A helical minibinder against a phage tail assembly protein

A single phenylalanine was the only aromatic residue at the chosen site on the target, a phage tail assembly protein from Sphingomonadaceae. It lay at the end of an acidic helical stretch, near a loop containing a glycine. Every structure here was modelled, and each effect on binding was computed, not measured.

Target sequence, possibly one domain of the protein: METPVPAAAKTPKFKTHTLDEPIVRGETTIKELTVRKPNPGHLRGLTLNAVSTGDVTALTKLLPRITEPALTEQEIASGVLEVQDLTDLCEIVVDFLFTKARREVLPTT

Starting binder sequence: SKTERALRKFARFGRKVLRERRENGASREEREARVEQHAEFLAEERGDEDLRRRFFAELREELEQ

This is the structural model for those sequences.
Amino acid sequence: METPVPAAAKTPKFKTHTLDEPIVRGETTIKELTVRKPNPGHLRGLTLNAVSTGDVTALTKLLPRITEPALTEQEIASGVLEVQDLTDLCEIVVDFLFTKARREVLPTT
Amino acid sequence: SKTERALRKFARFGRKVLRERRENGASREEREARVEQHAEFLAEERGDEDLRRRFFAELREELEQ
């Protein structure tokens, strides 16, 4: 028995990105992707530090796990995903993670 | 052009990354290694070795802070 998709929280944990350069997969053309906020399962084998600090090797491994449709590492490494779109996706990911970082750390007095 | 927009956009991302790393205590060597990684990725992705040099130029001021 399939469970329904959980009810959406007030704070979205995904963002849709329209590709500047659609990806062609045989007869299918992907024109947009949904990027999910990473959870600990998505980060297995990776470190939060690497992803949140813009390590493109780590981001290349992460994006396939958090995009829908799922990207492949080959599409990212080969340039099938254009650099402009890759940059936008990377910014979405780090923005998910930077927003968790304190913007103003106020010491408790 | 697409290449110019890609370069500027990726460089902006790179500067954002370097700023965060500097503020979090990353060494100059670590920050330079990240720039090298990004430059190599961009040059390989576009098949344009000149982009490696141009990317470093875009990041130089941020790297020197």
């Amino acid at each position: 028995m399939e469970t329904p998709v959980p009810a959406a929280a007030k704070t979205p944990k995904f963002k849709t990105h329209t590709l500047d350069e659609p990806i062609v997969r045989g007869e299918t053309t992907i024109k947009e992707l949904t990027v999910r906020k990473p959870n600990p399962g998505h980060l297995r084998g990776l470190t939060l530090n690497a992803v949140s600090t813009g390590d493109v090797t780590a981001l290349t491994k992460l994006l396939p796990r958090i995009t829908e449709p799922a990207l492949t590492e080959q599409e990212i490494a080969s340039g099938v995903l254009e650099v402009q779109d890759l940059t936008d996706l990377c910014e979405i990911v780090v923005d998910f993670l930077f927003t968790k970082a304190r913007r103003e750390v106020l010491p408790t007095t | 052009s697409k290449t110019e927009r890609a370069l500027r956009k990726f460089a902006r991302f790179g500067r954002k990354v370097l700023r965060e790393r500097r503020e979090n205590g990353a060494s100059r060597e670590e920050r330079e290694a990240r720039v090298e990684q990004h430059a190599e990725f961009l040059a390989e992705e576009r098949g344009d070795e000149d982009l490696r040099r141009r990317f470093f130029a875009e990041l130089r001021e941020e790297l020197e802070q």

The 65-residue binder met the site with its first and second helices. Each mutant was made from the baseline, the best design up to that point, and compared with it. All changes were in the binder.

The first mutant combined K2L, K9T, K16M and V17R in helix 1. Lys2 had hydrogen-bonded to the target's Gln84, Lys9 and Lys16 had paired with its Asp88 and Asp95, and Val17 had rested on its Gly54. Predicted binding showed a large loss relative to the baseline. The mutant could not be placed reliably. Removing lysines from an acidic surface was a plausible cause, although no change was isolated.

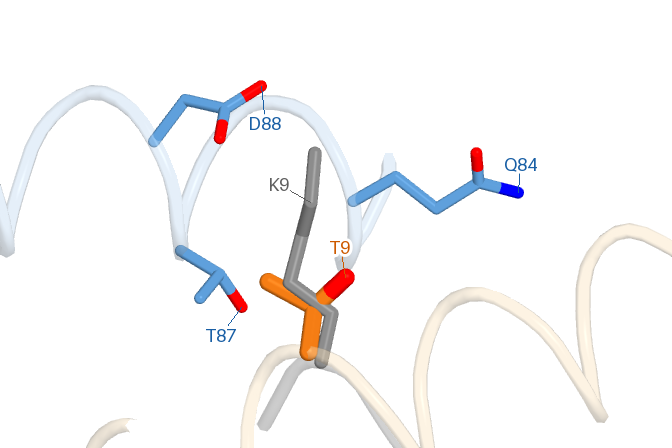
K9T laid onto the baseline pose, with the old side chain gray, the new one orange and the target's Gln84, Thr87 and Asp88 blue. Only one of the repeated predictions is pictured each time, with dashes for its possible hydrogen bonds; the text goes by what most predictions agree on, which may be fewer bonds.

K16W alone replaced the lysine that formed a salt bridge with the target's Asp95. Computed binding strength seemed far lower than for the baseline. No dependable pose emerged, perhaps because a bulky, neutral ring could neither pair with the carboxylate nor fit beside it.

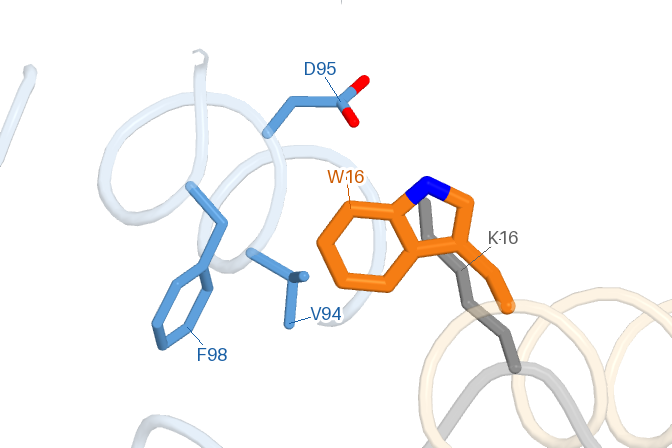
K16W near the target's Val94, Asp95 and Phe98.

F10Y and Q37A were tried together. Phe10 had lain against the target's Val56, Val83 and Thr87, while Gln37, in helix 2, had hydrogen-bonded to its Asp55, Thr57 and the backbone of Val56. The modelled grip loosened sharply, and the pose became uncertain. Either a hydroxyl in a largely nonpolar patch or the loss of the glutamine's bonds could have been responsible.

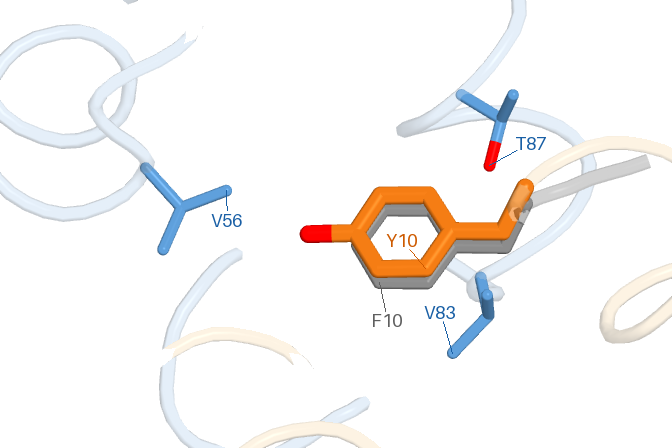
F10Y laid onto the baseline pose, with the target's Val56, Val83 and Thr87.

E45R reversed the charge of a helix 2 residue that had leaned on the target's Gly79 and Val83. The result was a large predicted gain, and this mutant became the baseline. Arg45 hydrogen-bonded to the backbone of the target's Ile76 and Leu81, and the binder's Lys16 gained a salt bridge to Glu91. Arginine probably suited this spot because it could donate bonds to backbone carbonyls, which glutamate could not, and it complemented the acidic surroundings.

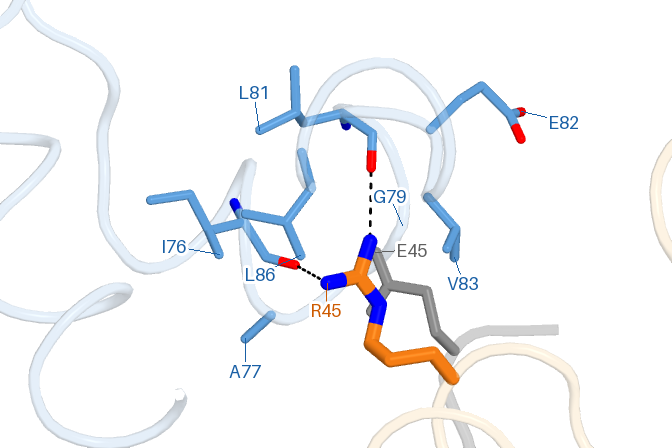
E45R with the target's Ile76, Gly79, Leu81, Glu82 and Val83.

K9R was paired with R34Q. Lys9 had touched the target's Gln84 and Thr87 and paired with Asp88, and Arg34, in helix 2, had hydrogen-bonded to its Thr53 and lain along Gly54 and Asp55. Predicted binding strength fell far below the baseline. Arg9 kept the salt bridge, whereas Gln34 made only a backbone bond to Gly54. The shorter, neutral residue at 34 was thus the likelier cause, though the pairing left this open.

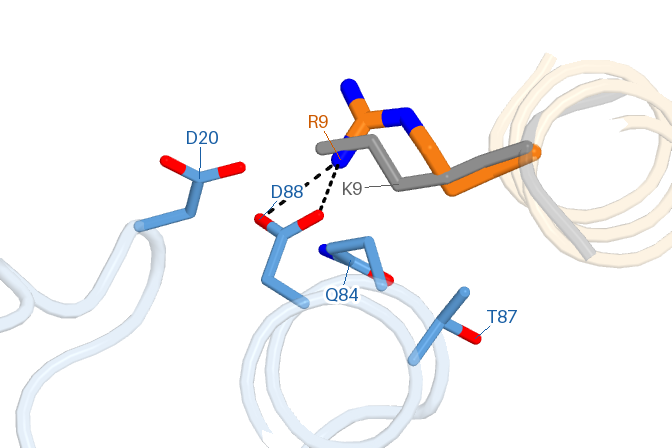
K9R with the target's Asp20, Gln84, Thr87 and Asp88.

The next mutant carried F10L, R21M, H38Y and F41L. On the target, Phe10 had contacted Val56 and Thr87, Arg21 had bonded to Thr53, His38 had bonded to the Gly54 backbone beside Val56, and Phe41 had covered Val56, Thr60 and Leu86. The computed grip tightened, and all four changes were carried forward. Tyr38 kept the backbone bond and added close contact with Gly54, while Leu10, Met21 and Leu41 touched Thr87, Thr53 and Val56, respectively. The leucines reached less of the target than the rings had, so the contacts did not fully explain the gain.

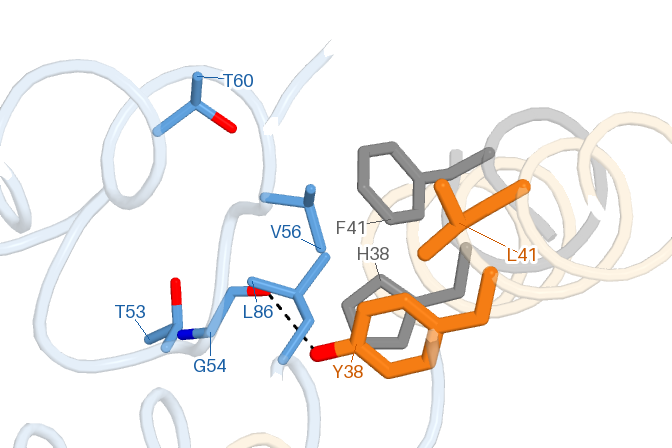
H38Y and F41L with the target's Thr53, Gly54, Val56, Thr60 and Leu86.

E20I and E23A replaced helix 1 glutamates that, in this baseline, made no lasting contact with the target. Binding was predicted to improve, and both changes were kept. Ile20 settled against the target's Phe98, while Ala23 stayed clear of the interface. Nonpolar contact with the ring may have helped, as may the removal of negative charge near an acidic protein.

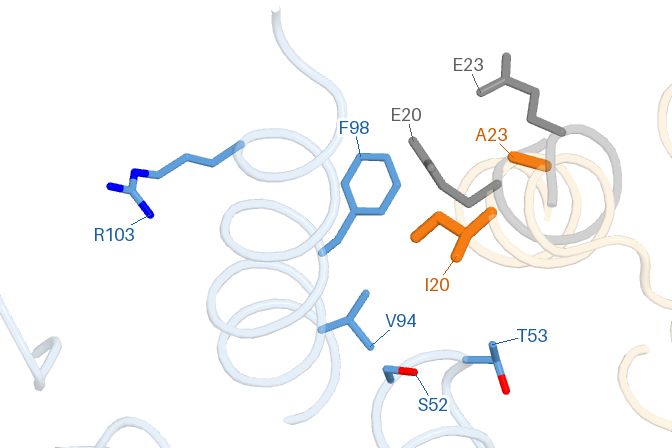
E20I and E23A with the target's Ser52, Thr53, Val94, Phe98 and Arg103.

K2A was combined with L42E. Lys2 by now formed salt bridges with the target's Glu21 and Glu82, and Leu42 only grazed its Val83. Modelled binding strength seemed much lower than for the baseline. The pose shifted, Ala2 held no steady contact, and Glu42 sat close to the target's Glu82. Lost attraction and new repulsion probably acted together.

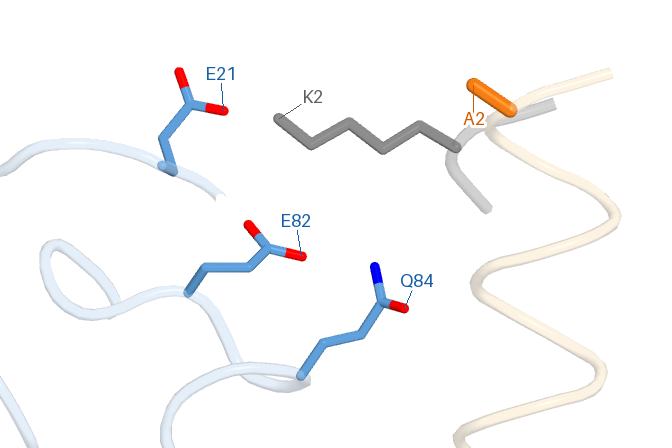
K2A with the target's Glu21, Glu82 and Gln84.

I20T, R34N, R45Y and R46H came as a group. On the target, Ile20 had met Phe98, Arg34 had held Thr53 through Asp55, Arg45 had bonded to the Ile76 and Leu81 backbone, and Arg46 had paired with Glu82. The predicted grip loosened greatly. Thr20 left Phe98, Asn34 kept only a bond to the Thr53 backbone, Tyr45 lay on the surface without the backbone bonds, and His46 merely brushed Glu82. Any of these losses could have contributed.

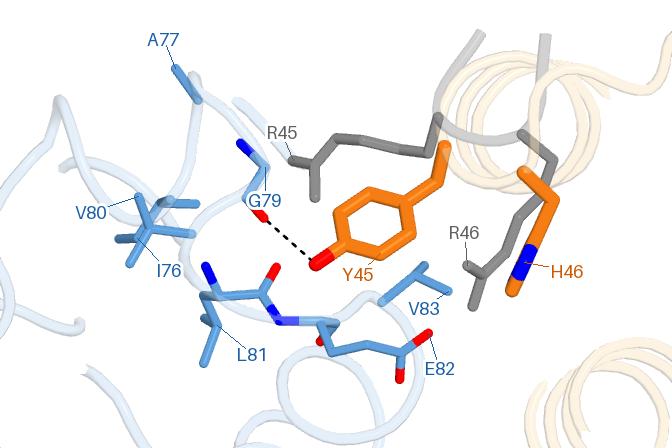
R45Y and R46H with the target's Ile76, Gly79, Leu81, Glu82 and Val83.

R5Y and R34K altered one arginine that skimmed the target's Gln84 and another that bonded to its Thr53. Computed binding was about on a par with the baseline, which was retained. Tyr5 rested on Gln84, and Lys34 kept the bond to the Thr53 backbone while forming a salt bridge with Asp55. Another long, positive side chain could apparently serve at 34.

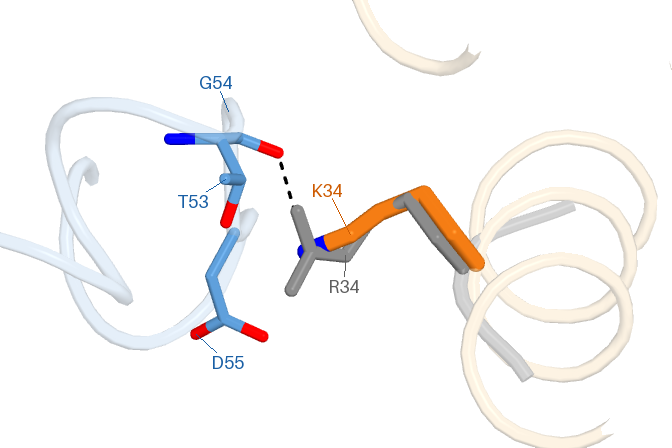
R34K with the target's Thr53, Gly54 and Asp55.

Y38V shortened the residue that bonded to the target's Gly54 backbone and lay against its Val56. Predicted binding strength was far lower than for the baseline. Val38 scarcely reached Gly54, and the binder's Arg34 and Gln37 also lost contacts with this part of the target. Valine lacked the reach and hydrogen-bonding group that tyrosine and histidine shared, which probably unsettled its neighbours too.

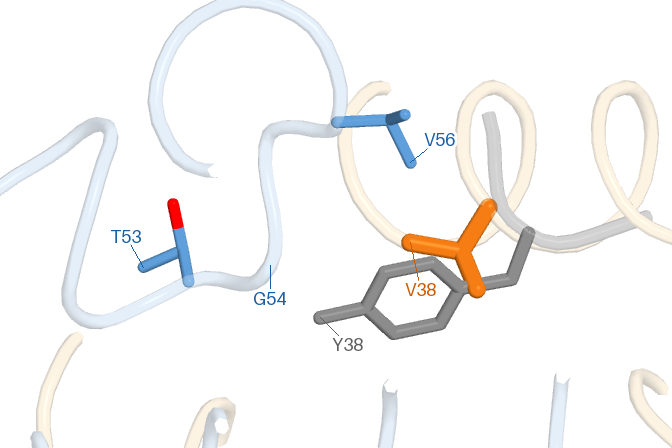
Y38V with the target's Thr53, Gly54 and Val56.

K2I, F13L, V17P and R34W were introduced together. Lys2 had paired with the target's Glu21 and Glu82, Phe13 had spanned its Thr87, Cys90, Glu91 and Val94, and Val17 and Arg34 had both met its Thr53. The modelled grip weakened severely, and no trustworthy pose was found. Proline could have disrupted helix 1, but the lost charges and aromatic ring were also candidates.

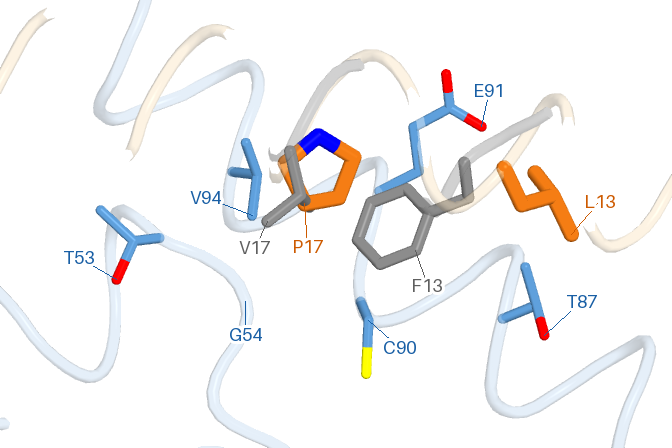
F13L and V17P laid onto the baseline pose, with the target's Thr53, Gly54, Thr87, Cys90, Glu91 and Val94.

R34A alone truncated the arginine that bonded to the target's Thr53 and ran along Gly54 and Asp55. The outcome was a large predicted loss. Ala34 made no stable contact, and the binder's Gln37 lost its bonds to the target's Asp55 and Thr57. With the glutamine, asparagine and lysine mutants, this suggested that both length and positive charge mattered here.

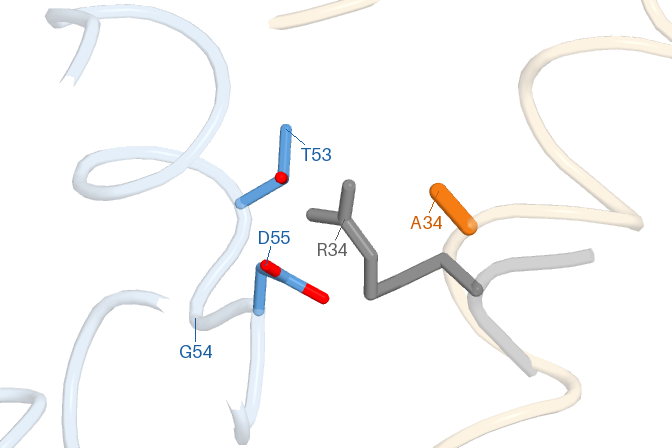
R34A with the target's Thr53, Gly54 and Asp55.

F13E put an acid in place of the ring that covered the target's Thr87, Cys90, Glu91 and Val94. Computed binding strength dropped far below the baseline, and the complex could not be modelled with confidence. The change probably sacrificed nonpolar burial while setting a negative charge beside Glu91.

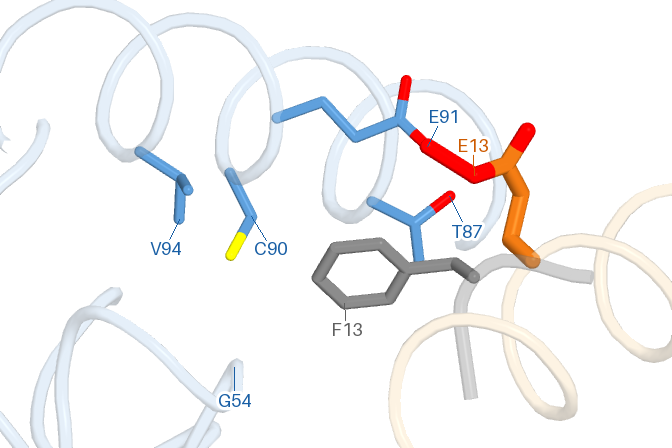
F13E with the target's Gly54, Thr87, Cys90, Glu91 and Val94.

K9Q neutralized a lysine that now paired with the target's Asp20 and Asp88 and lay along Gln84 and Thr87. The predicted grip neither tightened nor loosened appreciably, and the baseline stood. Gln9 still touched Gln84 and Thr87, and it hydrogen-bonded to Asp88 and the Gln84 backbone. These bonds apparently made up for the salt bridges.

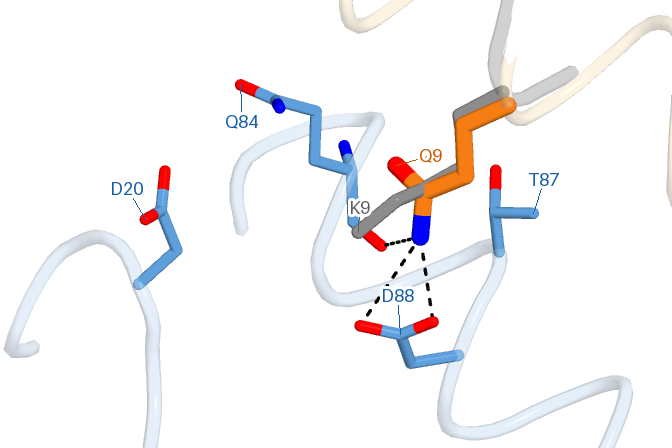
K9Q with the target's Asp20, Gln84, Thr87 and Asp88.

R5A trimmed the arginine that lightly touched the target's Gln84. Modelled binding came out roughly equal to the baseline, and the change was not adopted. Ala5 made the same marginal contact, suggesting that this side chain contributed little.

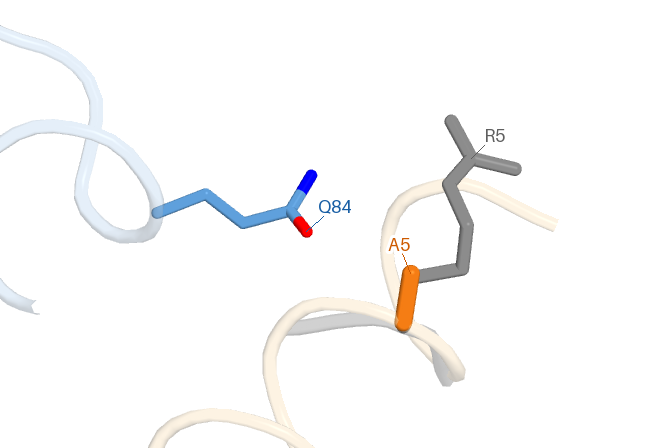
R5A with the target's Gln84.

K9Q returned alongside L10M, R45Y and R46K. Lys9 had paired with the target's Asp20 and Asp88, Leu10 had rested on its Thr87, Arg45 had bonded to its Ile76 and Leu81, and Arg46 had paired with its Glu82. Predicted binding strength was lower than for the baseline. Gln9 behaved as before, Met10 made only glancing contacts, Tyr45 traded the backbone bonds for one to Gln84, and Lys46 lost hold of the target. Since K9Q alone had been neutral, the cost probably lay among the other changes.

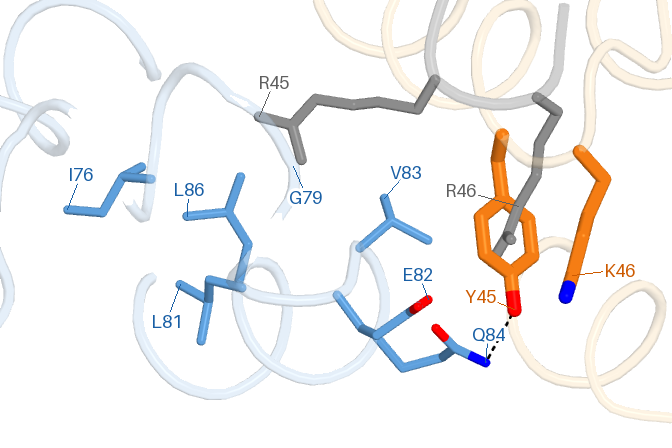
R45Y and R46K with the target's Ile76, Leu81, Glu82, Val83 and Gln84.

K9S and K16L removed lysines that had paired, respectively, with the target's Asp20 and Asp88 and with its Glu91 and Asp95. The computed grip loosened. Ser9 reached only Gln84, and Leu16 leaned on Glu91 without a salt bridge, although the binder's Arg12 picked up Asp88. Serine was probably too short to act as glutamine had, and leucine could not pair with the acids, but their effects were not separated.

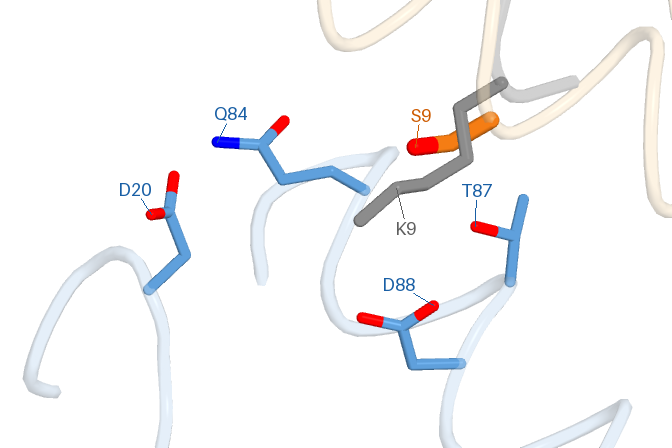
K9S with the target's Asp20, Gln84, Thr87 and Asp88.

The best design overall carried F10L, E20I, R21M, E23A, H38Y, F41L and E45R. It was predicted to bind far better than the starting design, with a confidently modelled interface.

Final binder sequence: SKTERALRKLARFGRKVLRIMRANGASREEREARVEQYAELLAERRGDEDLRRRFFAELREELEQ

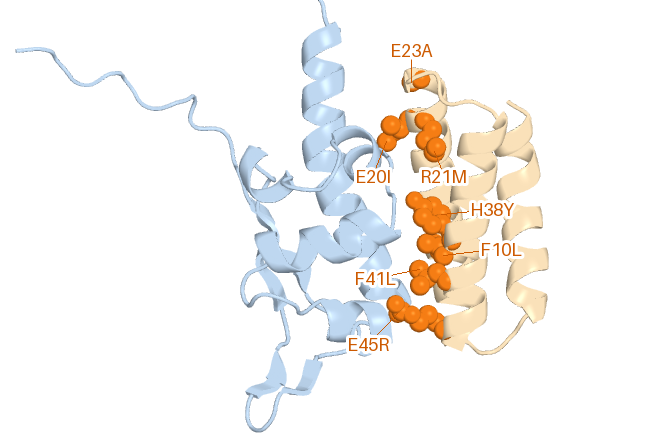
The whole final complex, with the target pale blue, the binder pale orange and the side chains that differ from the start as orange spheres.

The predictions favored a binder that met the target's acids with positive side chains and covered its nonpolar patches. On helix 1, this meant phenylalanine at 13 over the target's Cys90 and Val94, lysine at 16 for Glu91 and Asp95, and a long hydrogen-bond donor, lysine or glutamine, at 9 for Asp88. Isoleucine at 20 against Phe98 and lysine at 2 near Glu21 and Glu82 were supported only by combined changes, while position 5 was tolerant.

On helix 2, the predictions favored arginine, or possibly lysine, at 34 and a hydrogen-bonding ring at 38, which with the binder's Gln37 held the target's Thr53 to Thr57 stretch. They strongly favored arginine over glutamate at 45, where it reached the backbone of Ile76 and Leu81, with the binder's Arg46 beside it pairing with Glu82. They disfavored acids at 13 and probably 42, tryptophan at 16, and short side chains at 34 and 38.